An alanine in a loop of the target, a DUF177 domain-containing protein from a Verrucomicrobiota bacterium, offered little more than a methyl group, yet both helices of a 66-residue minibinder leaned on it. All structures and binding outcomes described here were computed, and none was tested by experiment.

Target sequence: MKIQVNQIPPEGAAFEGKEKKDILELNEPGIRPVDTLSYDLFAQLDNQSLLVRGSLSLTVELDCVSCLRPFLYPLVVRDFTVQAPVGPNDNVDLTEFMREDIVLALPAHPRCDWDESRVCPGPKIVKTEDVPAPPNAWAALDELNLRKNN

Starting binder: NLIIIILRIILYILYYLYKELKKQIKKIKINNPSEIQEYRELKKKLRSIMYMMFYLIYIKKKIIKQ

The two are predicted to dock like this:
Amino acid sequence: MKIQVNQIPPEGAAFEGKEKKDILELNEPGIRPVDTLSYDLFAQLDNQSLLVRGSLSLTVELDCVSCLRPFLYPLVVRDFTVQAPVGPNDNVDLTEFMREDIVLALPAHPRCDWDESRVCPGPKIVKTEDVPAPPNAWAALDELNLRKNN
Amino acid sequence: NLIIIILRIILYILYYLYKELKKQIKKIKINNPSEIQEYRELKKKLRSIMYMMFYLIYIKKKIIKQ
Repeated sequence: MKIQVNQIPPEGAAFEGKEKKDILELNEPGIRPVDTLSYDLFAQLDNQSLLVRGSLSLTVELDCVSCLRPFLYPLVVRDFTVQAPVGPNDNVDLTEFMREDIVLALPAHPRCDWDESRVCPGPKIVKTEDVPAPPNAWAALDELNLRKNN
Repeated sequence: NLIIIILRIILYILYYLYKELKKQIKKIKINNPSEIQEYRELKKKLRSIMYMMFYLIYIKKKIIKQ
């Protein structure tokens, strides 16, 4: 989805609509979009940067981590916020920012009983929050932690 | 059977790393130019972890179906 800067008045502009799910390029077999991507955005130009805020929504089909059965999950990004410089040809492409926040809205522990409308038939698994950190998690966390002190 | 146990362990580790990365992302002030790049890198790592977790759930499903 591209926003043309010349379409944005000084007070800002609203952008509402639906996009084909294919724009997100979600090529993961465990994440299956089933609807259109809905967006409700407001864009303002600020000192040669575009400020965009609003919400995104998408229904996806996921596999339950416990019973492995497919289920529908409504992804909602309520705090979609982008500050991006205006690119060449006076536009800003929001597609990658939308994809990123949609993927980050996925449940890290997908369960078919997420809304308590059904009972998961799978094995009762102890939640990972009740288990001490595995010994090798500290080494992996240190490798992923790119924070520097300087 | 062994493969399923290994997949459970890997999924547990990935979930733990996911939680730790989300904590780090919440601490970053995105209006600070020096932290914008770190914020983007952390989001990329978190996205990669999410893709790996969903892929492993898919693999577990295929193994059990056979």

That alanine, A108, lay against the binder's Y15, Y18, M50 and M53. Nearby, the binder's second helix ran from the target's acidic E100 and D101, across a hydrophobic patch formed by I31, L62, L106 and P110, to V65 and L68. Each design below was made from, and compared with, the best binder so far, called the parent sequence.

## Design 1: Positions 16, 50 and 57

Y16→F + M50→R + I57→L lowered predicted affinity. In the parent sequence, M50 lay against the target's L106 and A108, I57 met its D63, V65 and P110, and Y16 had no lasting contact. A charged arginine may have suited the nonpolar surroundings of position 50 poorly, but the variant could not be placed with confidence, and no single substitution could be blamed.

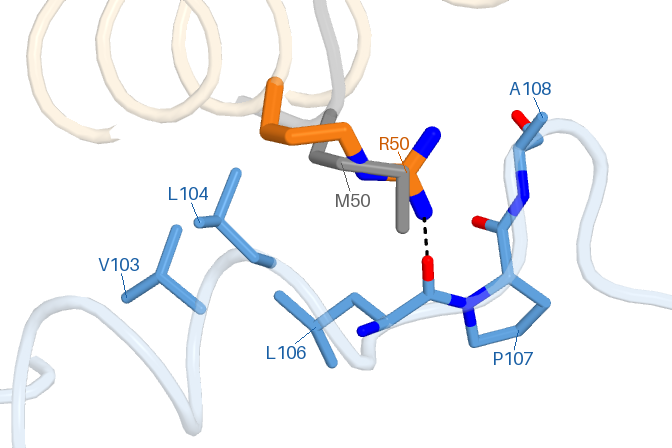
M50→R near the target's L106 and A108, with the old side chain in gray, the new one in orange and target residues in blue. Each close-up shows one of several predicted models, with close polar atoms joined by dashes; some don't hold up in repeat predictions, and the text doesn't count them.

## Design 2: Positions 18, 38 and 43

With Y18→A + E38→L + K43→L, predicted affinity was far lower. The binder's K43 had formed a salt bridge with the target's D101, which leucine cannot do, and alanine left little side chain where Y18 had reached the target's A108. E38 had made no steady contact. Either loss could have mattered, although no reliable pose was available to check this.

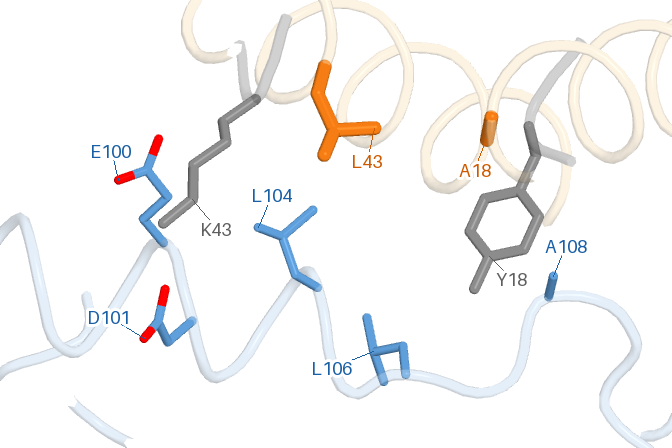
K43→L and Y18→A, laid onto the earlier pose, with the target's E100, D101, L104 and A108.

## Design 3: Position 38

E38→Y left predicted affinity essentially unchanged. Neither glutamate nor tyrosine engaged the target consistently from this position in the second helix, so the aromatic ring apparently had nothing to bury itself against. The starting binder remained the parent sequence.

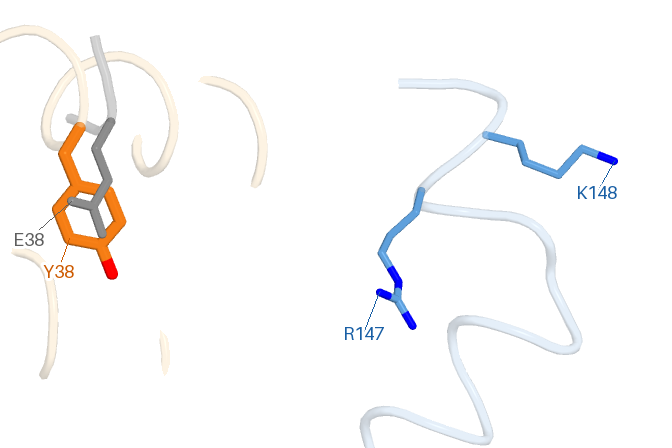
E38→Y with the target's R147 and K148.

## Design 4: Positions 33, 36 and 46

Predicted affinity increased with P33→M + I36→F + L46→F. Near the beginning of the second helix, P33 and I36 had lacked stable contacts. Now M33 lay along the target's strand at Q83, A84 and P85, while F36 reached its V82, Q83 and F97. F46 met the target's L104, as leucine had.

The binder's K22 and I25 also engaged L104, the lysine through a hydrogen bond to its backbone, although R47 lost its salt bridge to the target's E100. Longer nonpolar side chains seemed to have extended the interface onto an unused surface. All three substitutions were carried forward.

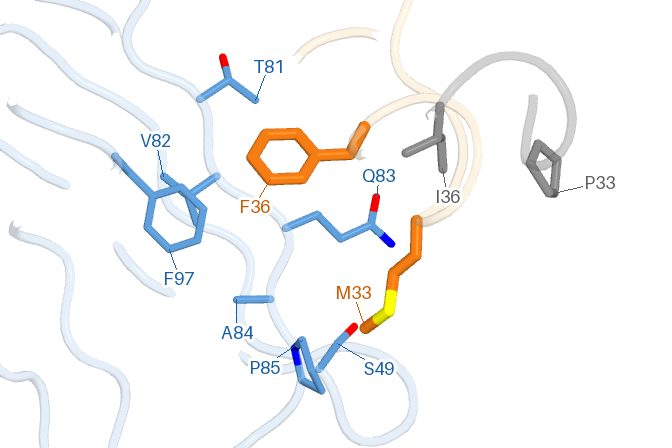
I36→F and P33→M beside the target's V82, Q83, A84, P85 and F97.

## Design 5: Position 36

F36→L decreased predicted affinity. Leucine kept no steady hold on the target's V82, Q83 or F97, and the binder's M33 also came away from the strand. Like the original isoleucine, leucine is hydrophobic but shorter than phenylalanine, which suggested that this position needed the reach and flat face of a ring.

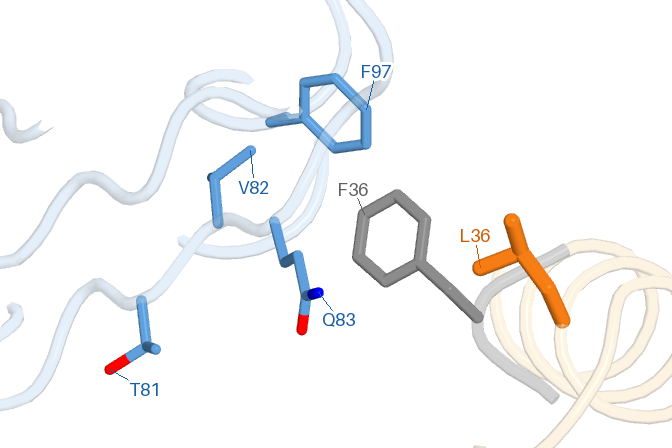
F36→L with the target's V82, Q83 and F97.

## Design 6: Position 60

K60→Y made no appreciable difference to predicted affinity. Toward the end of the second helix, the tyrosine ring rested on the target's L68 just as the lysine had. One source of nonpolar contact had apparently replaced another, and lysine was retained.

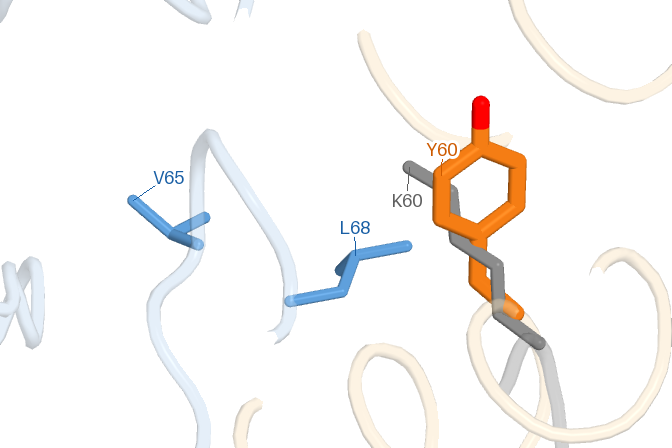
K60→Y near the target's V65 and L68.

## Design 7: Position 36

Predicted affinity was lower after F36→Y. Tyrosine still touched the target's V82 and Q83 but no longer its F97, and the binder's M33, I57 and K60 each gave up a contact. The residues differ only by a hydroxyl, and that polar group may have kept the ring from settling against F97.

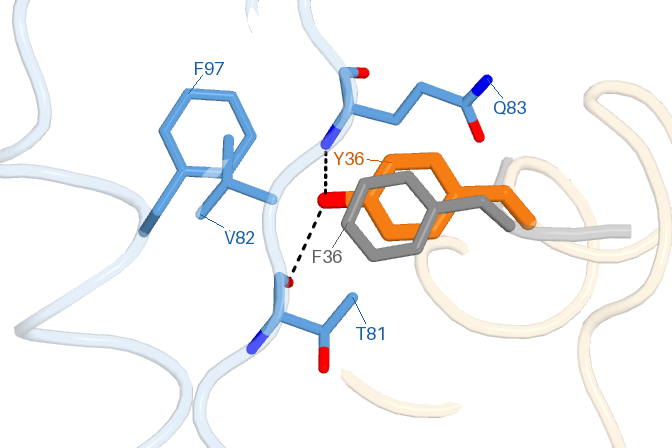
F36→Y with the target's V82, Q83 and F97, the old binder laid onto the new pose.

## Design 8: Position 60

K60→R raised predicted affinity. Arginine preserved the contact with the target's L68 and added a hydrogen bond to the backbone of its V65, while the binder's K43 slipped off the target's L104. Since lysine carries the same charge, the benefit probably came from the longer reach and hydrogen-bonding geometry of the guanidinium group. This design became the parent sequence.

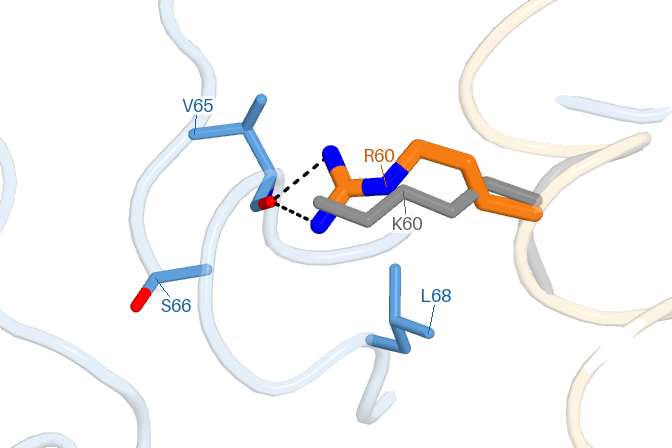
K60→R with the target's V65, S66 and L68, the old binder laid onto the new pose.

## Design 9: Positions 31, 60 and 61

N31→Y + R60→N + K61→W produced a large decrease in predicted affinity. The short N60 lost both the hydrogen bond to the target's V65 and the contact with its L68. W61 still met L68 but could not replace lysine's salt bridge to the target's D63. In the binder's loop, N31 had only grazed the target's Q83, and tyrosine found no steady partner. Removing neighboring polar anchors was a plausible cause, though the substitutions were not separated.

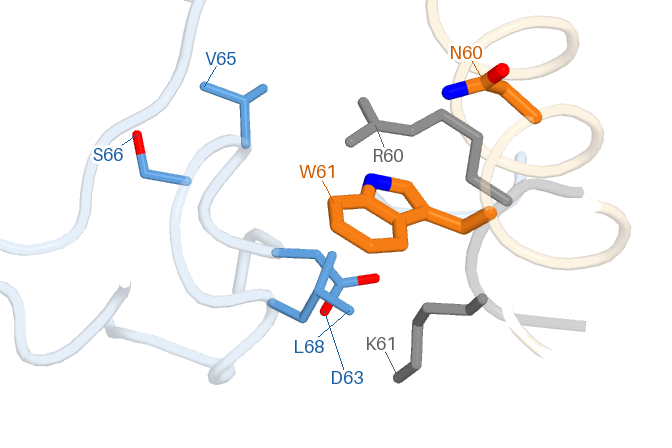
K61→W and R60→N near the target's D63, V65 and L68.

## Design 10: Position 36

For F36→K, predicted affinity decreased. Lysine retained none of the ring's contacts with the target's V82, Q83 and F97, and the binder's R40 also left F97. Gains elsewhere, including a salt bridge from the binder's K29 to the target's D79, did not compensate. A flexible, charged chain seemed a poor match for this largely nonpolar surface.

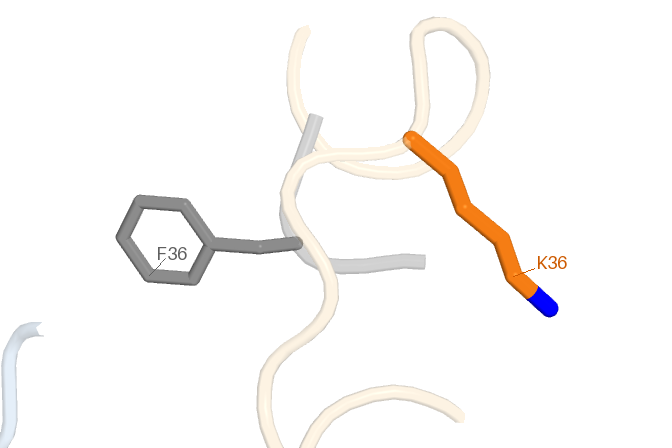
F36→K, the old binder laid onto the new pose, with no target residue close enough to be drawn.

## Design 11: Positions 12, 54 and 60

Predicted affinity was much lower for Y12→V + F54→V + R60→V. In the first helix, Y12 had rested on the target's V131 and P134 and hydrogen-bonded to the backbone of its P132, whereas valine only brushed that loop. F54 had spanned the target's I31, L62, L106 and P110, but V54 reached just G30 and I31. V60 lost the hydrogen bond to the target's V65. Valine appeared too short at each site, although the individual costs remained unknown.

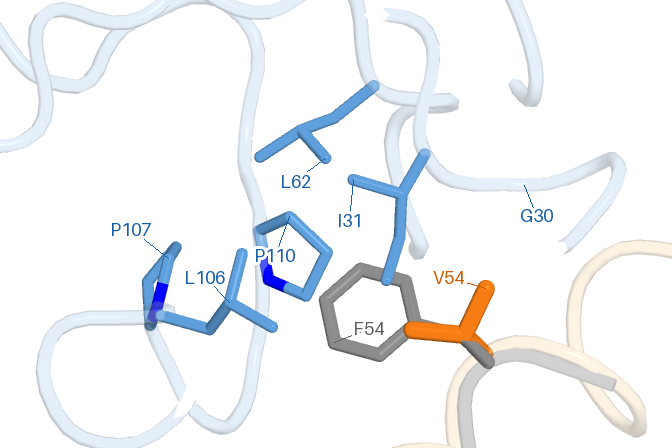
F54→V among the target's G30, I31, L62, L106 and P110.

## Design 12: Position 18

Y18→Q gave higher predicted affinity. Glutamine, in the first helix, touched the target's A108 as tyrosine had. The differences lay elsewhere, with the binder's K22 now lying against the target's L104 and its F54 reaching the target's P107. A slimmer, more flexible side chain may have let the binder settle against the loop, but the contact at position 18 did not itself explain the gain. Q18 was carried forward.

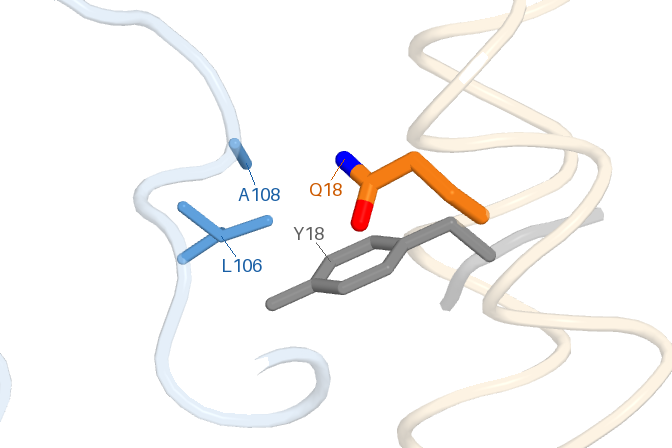
Y18→Q beside the target's L106 and A108.

## Design 13: Position 30

After I30→E, predicted affinity stayed about level. Isoleucine in the binder's loop had only skimmed the target's Q83, and glutamate made no lasting contact. The binder's K29 gained a salt bridge to the target's D79, while its M33 and K22 lost some packing. These shifts may have offset each other, and the substitution was not kept.

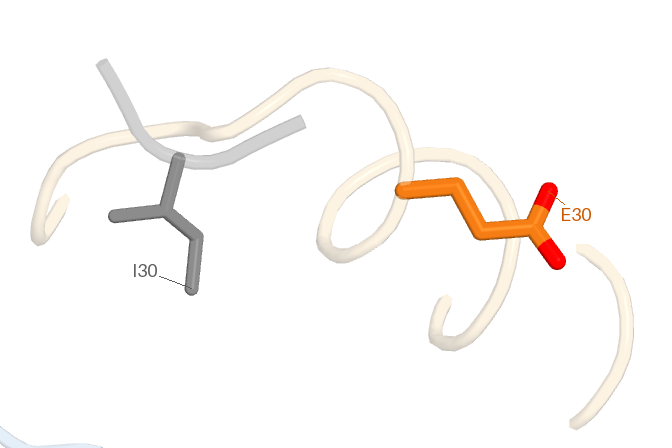
I30→E, the old binder laid onto the new pose, with no target residue near enough to be shown.

## Design 14: Positions 51, 54 and 58

Y51→Q + F54→M + Y58→D decreased predicted affinity. Q51 gained a hydrogen bond to the target's E28 but lost tyrosine's contacts with its I31 and V103. M54 kept only I31 from the patch that phenylalanine had covered, while D58 still touched the target's P29. New polar contacts from the binder's K22 and R47 apparently could not repay the lost nonpolar packing, though no one substitution was shown to be responsible.

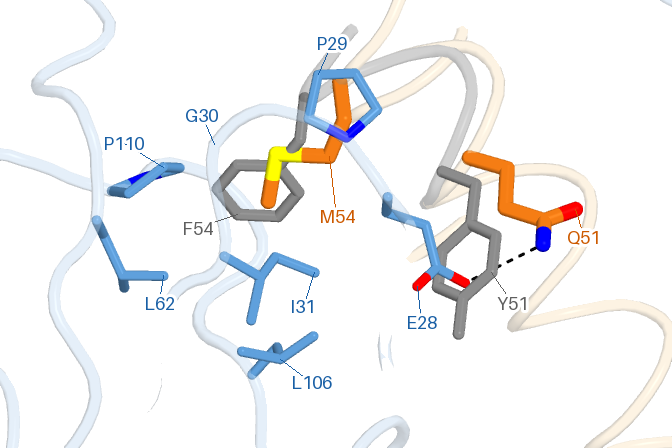
F54→M and Y51→Q with the target's E28, I31, L62, L106 and P110.

## Design 15: Position 18

Q18→H resulted in lower predicted affinity. Histidine still met the target's A108, but the binder's K22, F46 and F54 lost packing against the target's L104, V103 and P107, respectively. Both rings tried here, histidine and tyrosine, fared worse than glutamine, which hinted that a rigid side chain fitted this spot less easily.

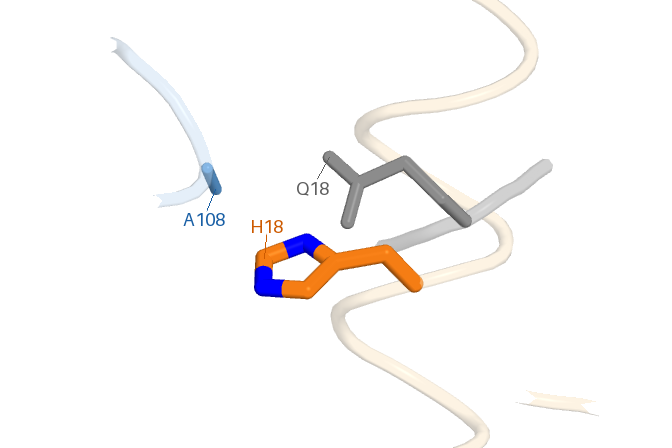
Q18→H next to the target's A108.

## Design 16: Position 57

With I57→H, predicted affinity increased. Histidine kept the contact with the target's V65, gave up those with its D63 and P110, and formed a hydrogen bond to the backbone of its A108. Elsewhere, the binder's M50 and K65 gained packing while Y51 and F54 lost some. The imidazole probably helped by satisfying a backbone group, which isoleucine's hydrocarbon side chain could not do. H57 was kept.

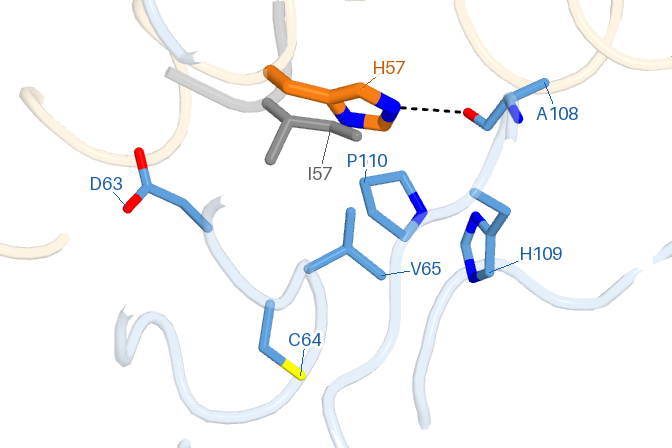
I57→H among the target's D63, V65, A108 and P110.

## The resulting binder

Design 16 was the best overall. It combined Y18→Q + P33→M + I36→F + L46→F + I57→H + K60→R, had a confidently modelled interface, and showed far higher predicted affinity than the starting binder.

Final binder: NLIIIILRIILYILYYLQKELKKQIKKIKINNMSEFQEYRELKKKFRSIMYMMFYLHYIRKKIIKQ

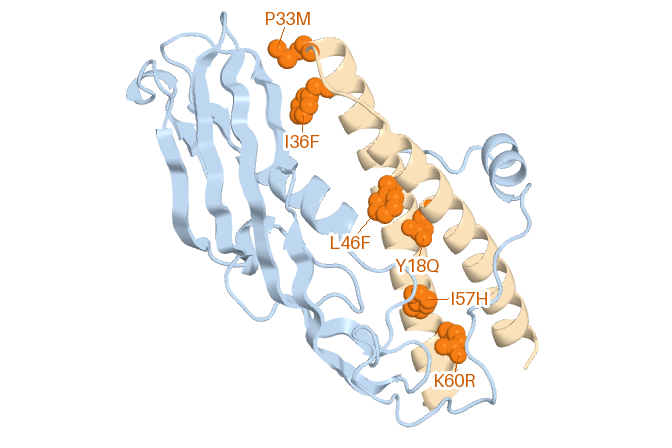
The final complex, with the target in pale blue, the binder in pale orange and side chains that differ from the start as orange spheres.

Single substitutions gave the clearest lessons. The predictions favored phenylalanine at binder position 36, against the target's V82, Q83 and F97, over leucine, tyrosine or lysine. They favored H57 and R60, whose side chains hydrogen-bonded to the target's backbone at A108 and V65, and a flexible glutamine rather than a ring at position 18. The changes tried at binder positions 30 and 38 offered nothing.

Evidence for the remaining positions was less direct because they changed only in groups. There, the predictions favored large aromatics at binder positions 12, 51 and 54, nonpolar side chains at 33, 46 and 50, and lysines at 43 and 61 facing the target's acidic residues. The changes to avoid were those that shortened the aromatic anchors, put charge against nonpolar surfaces, or removed salt bridges and backbone hydrogen bonds.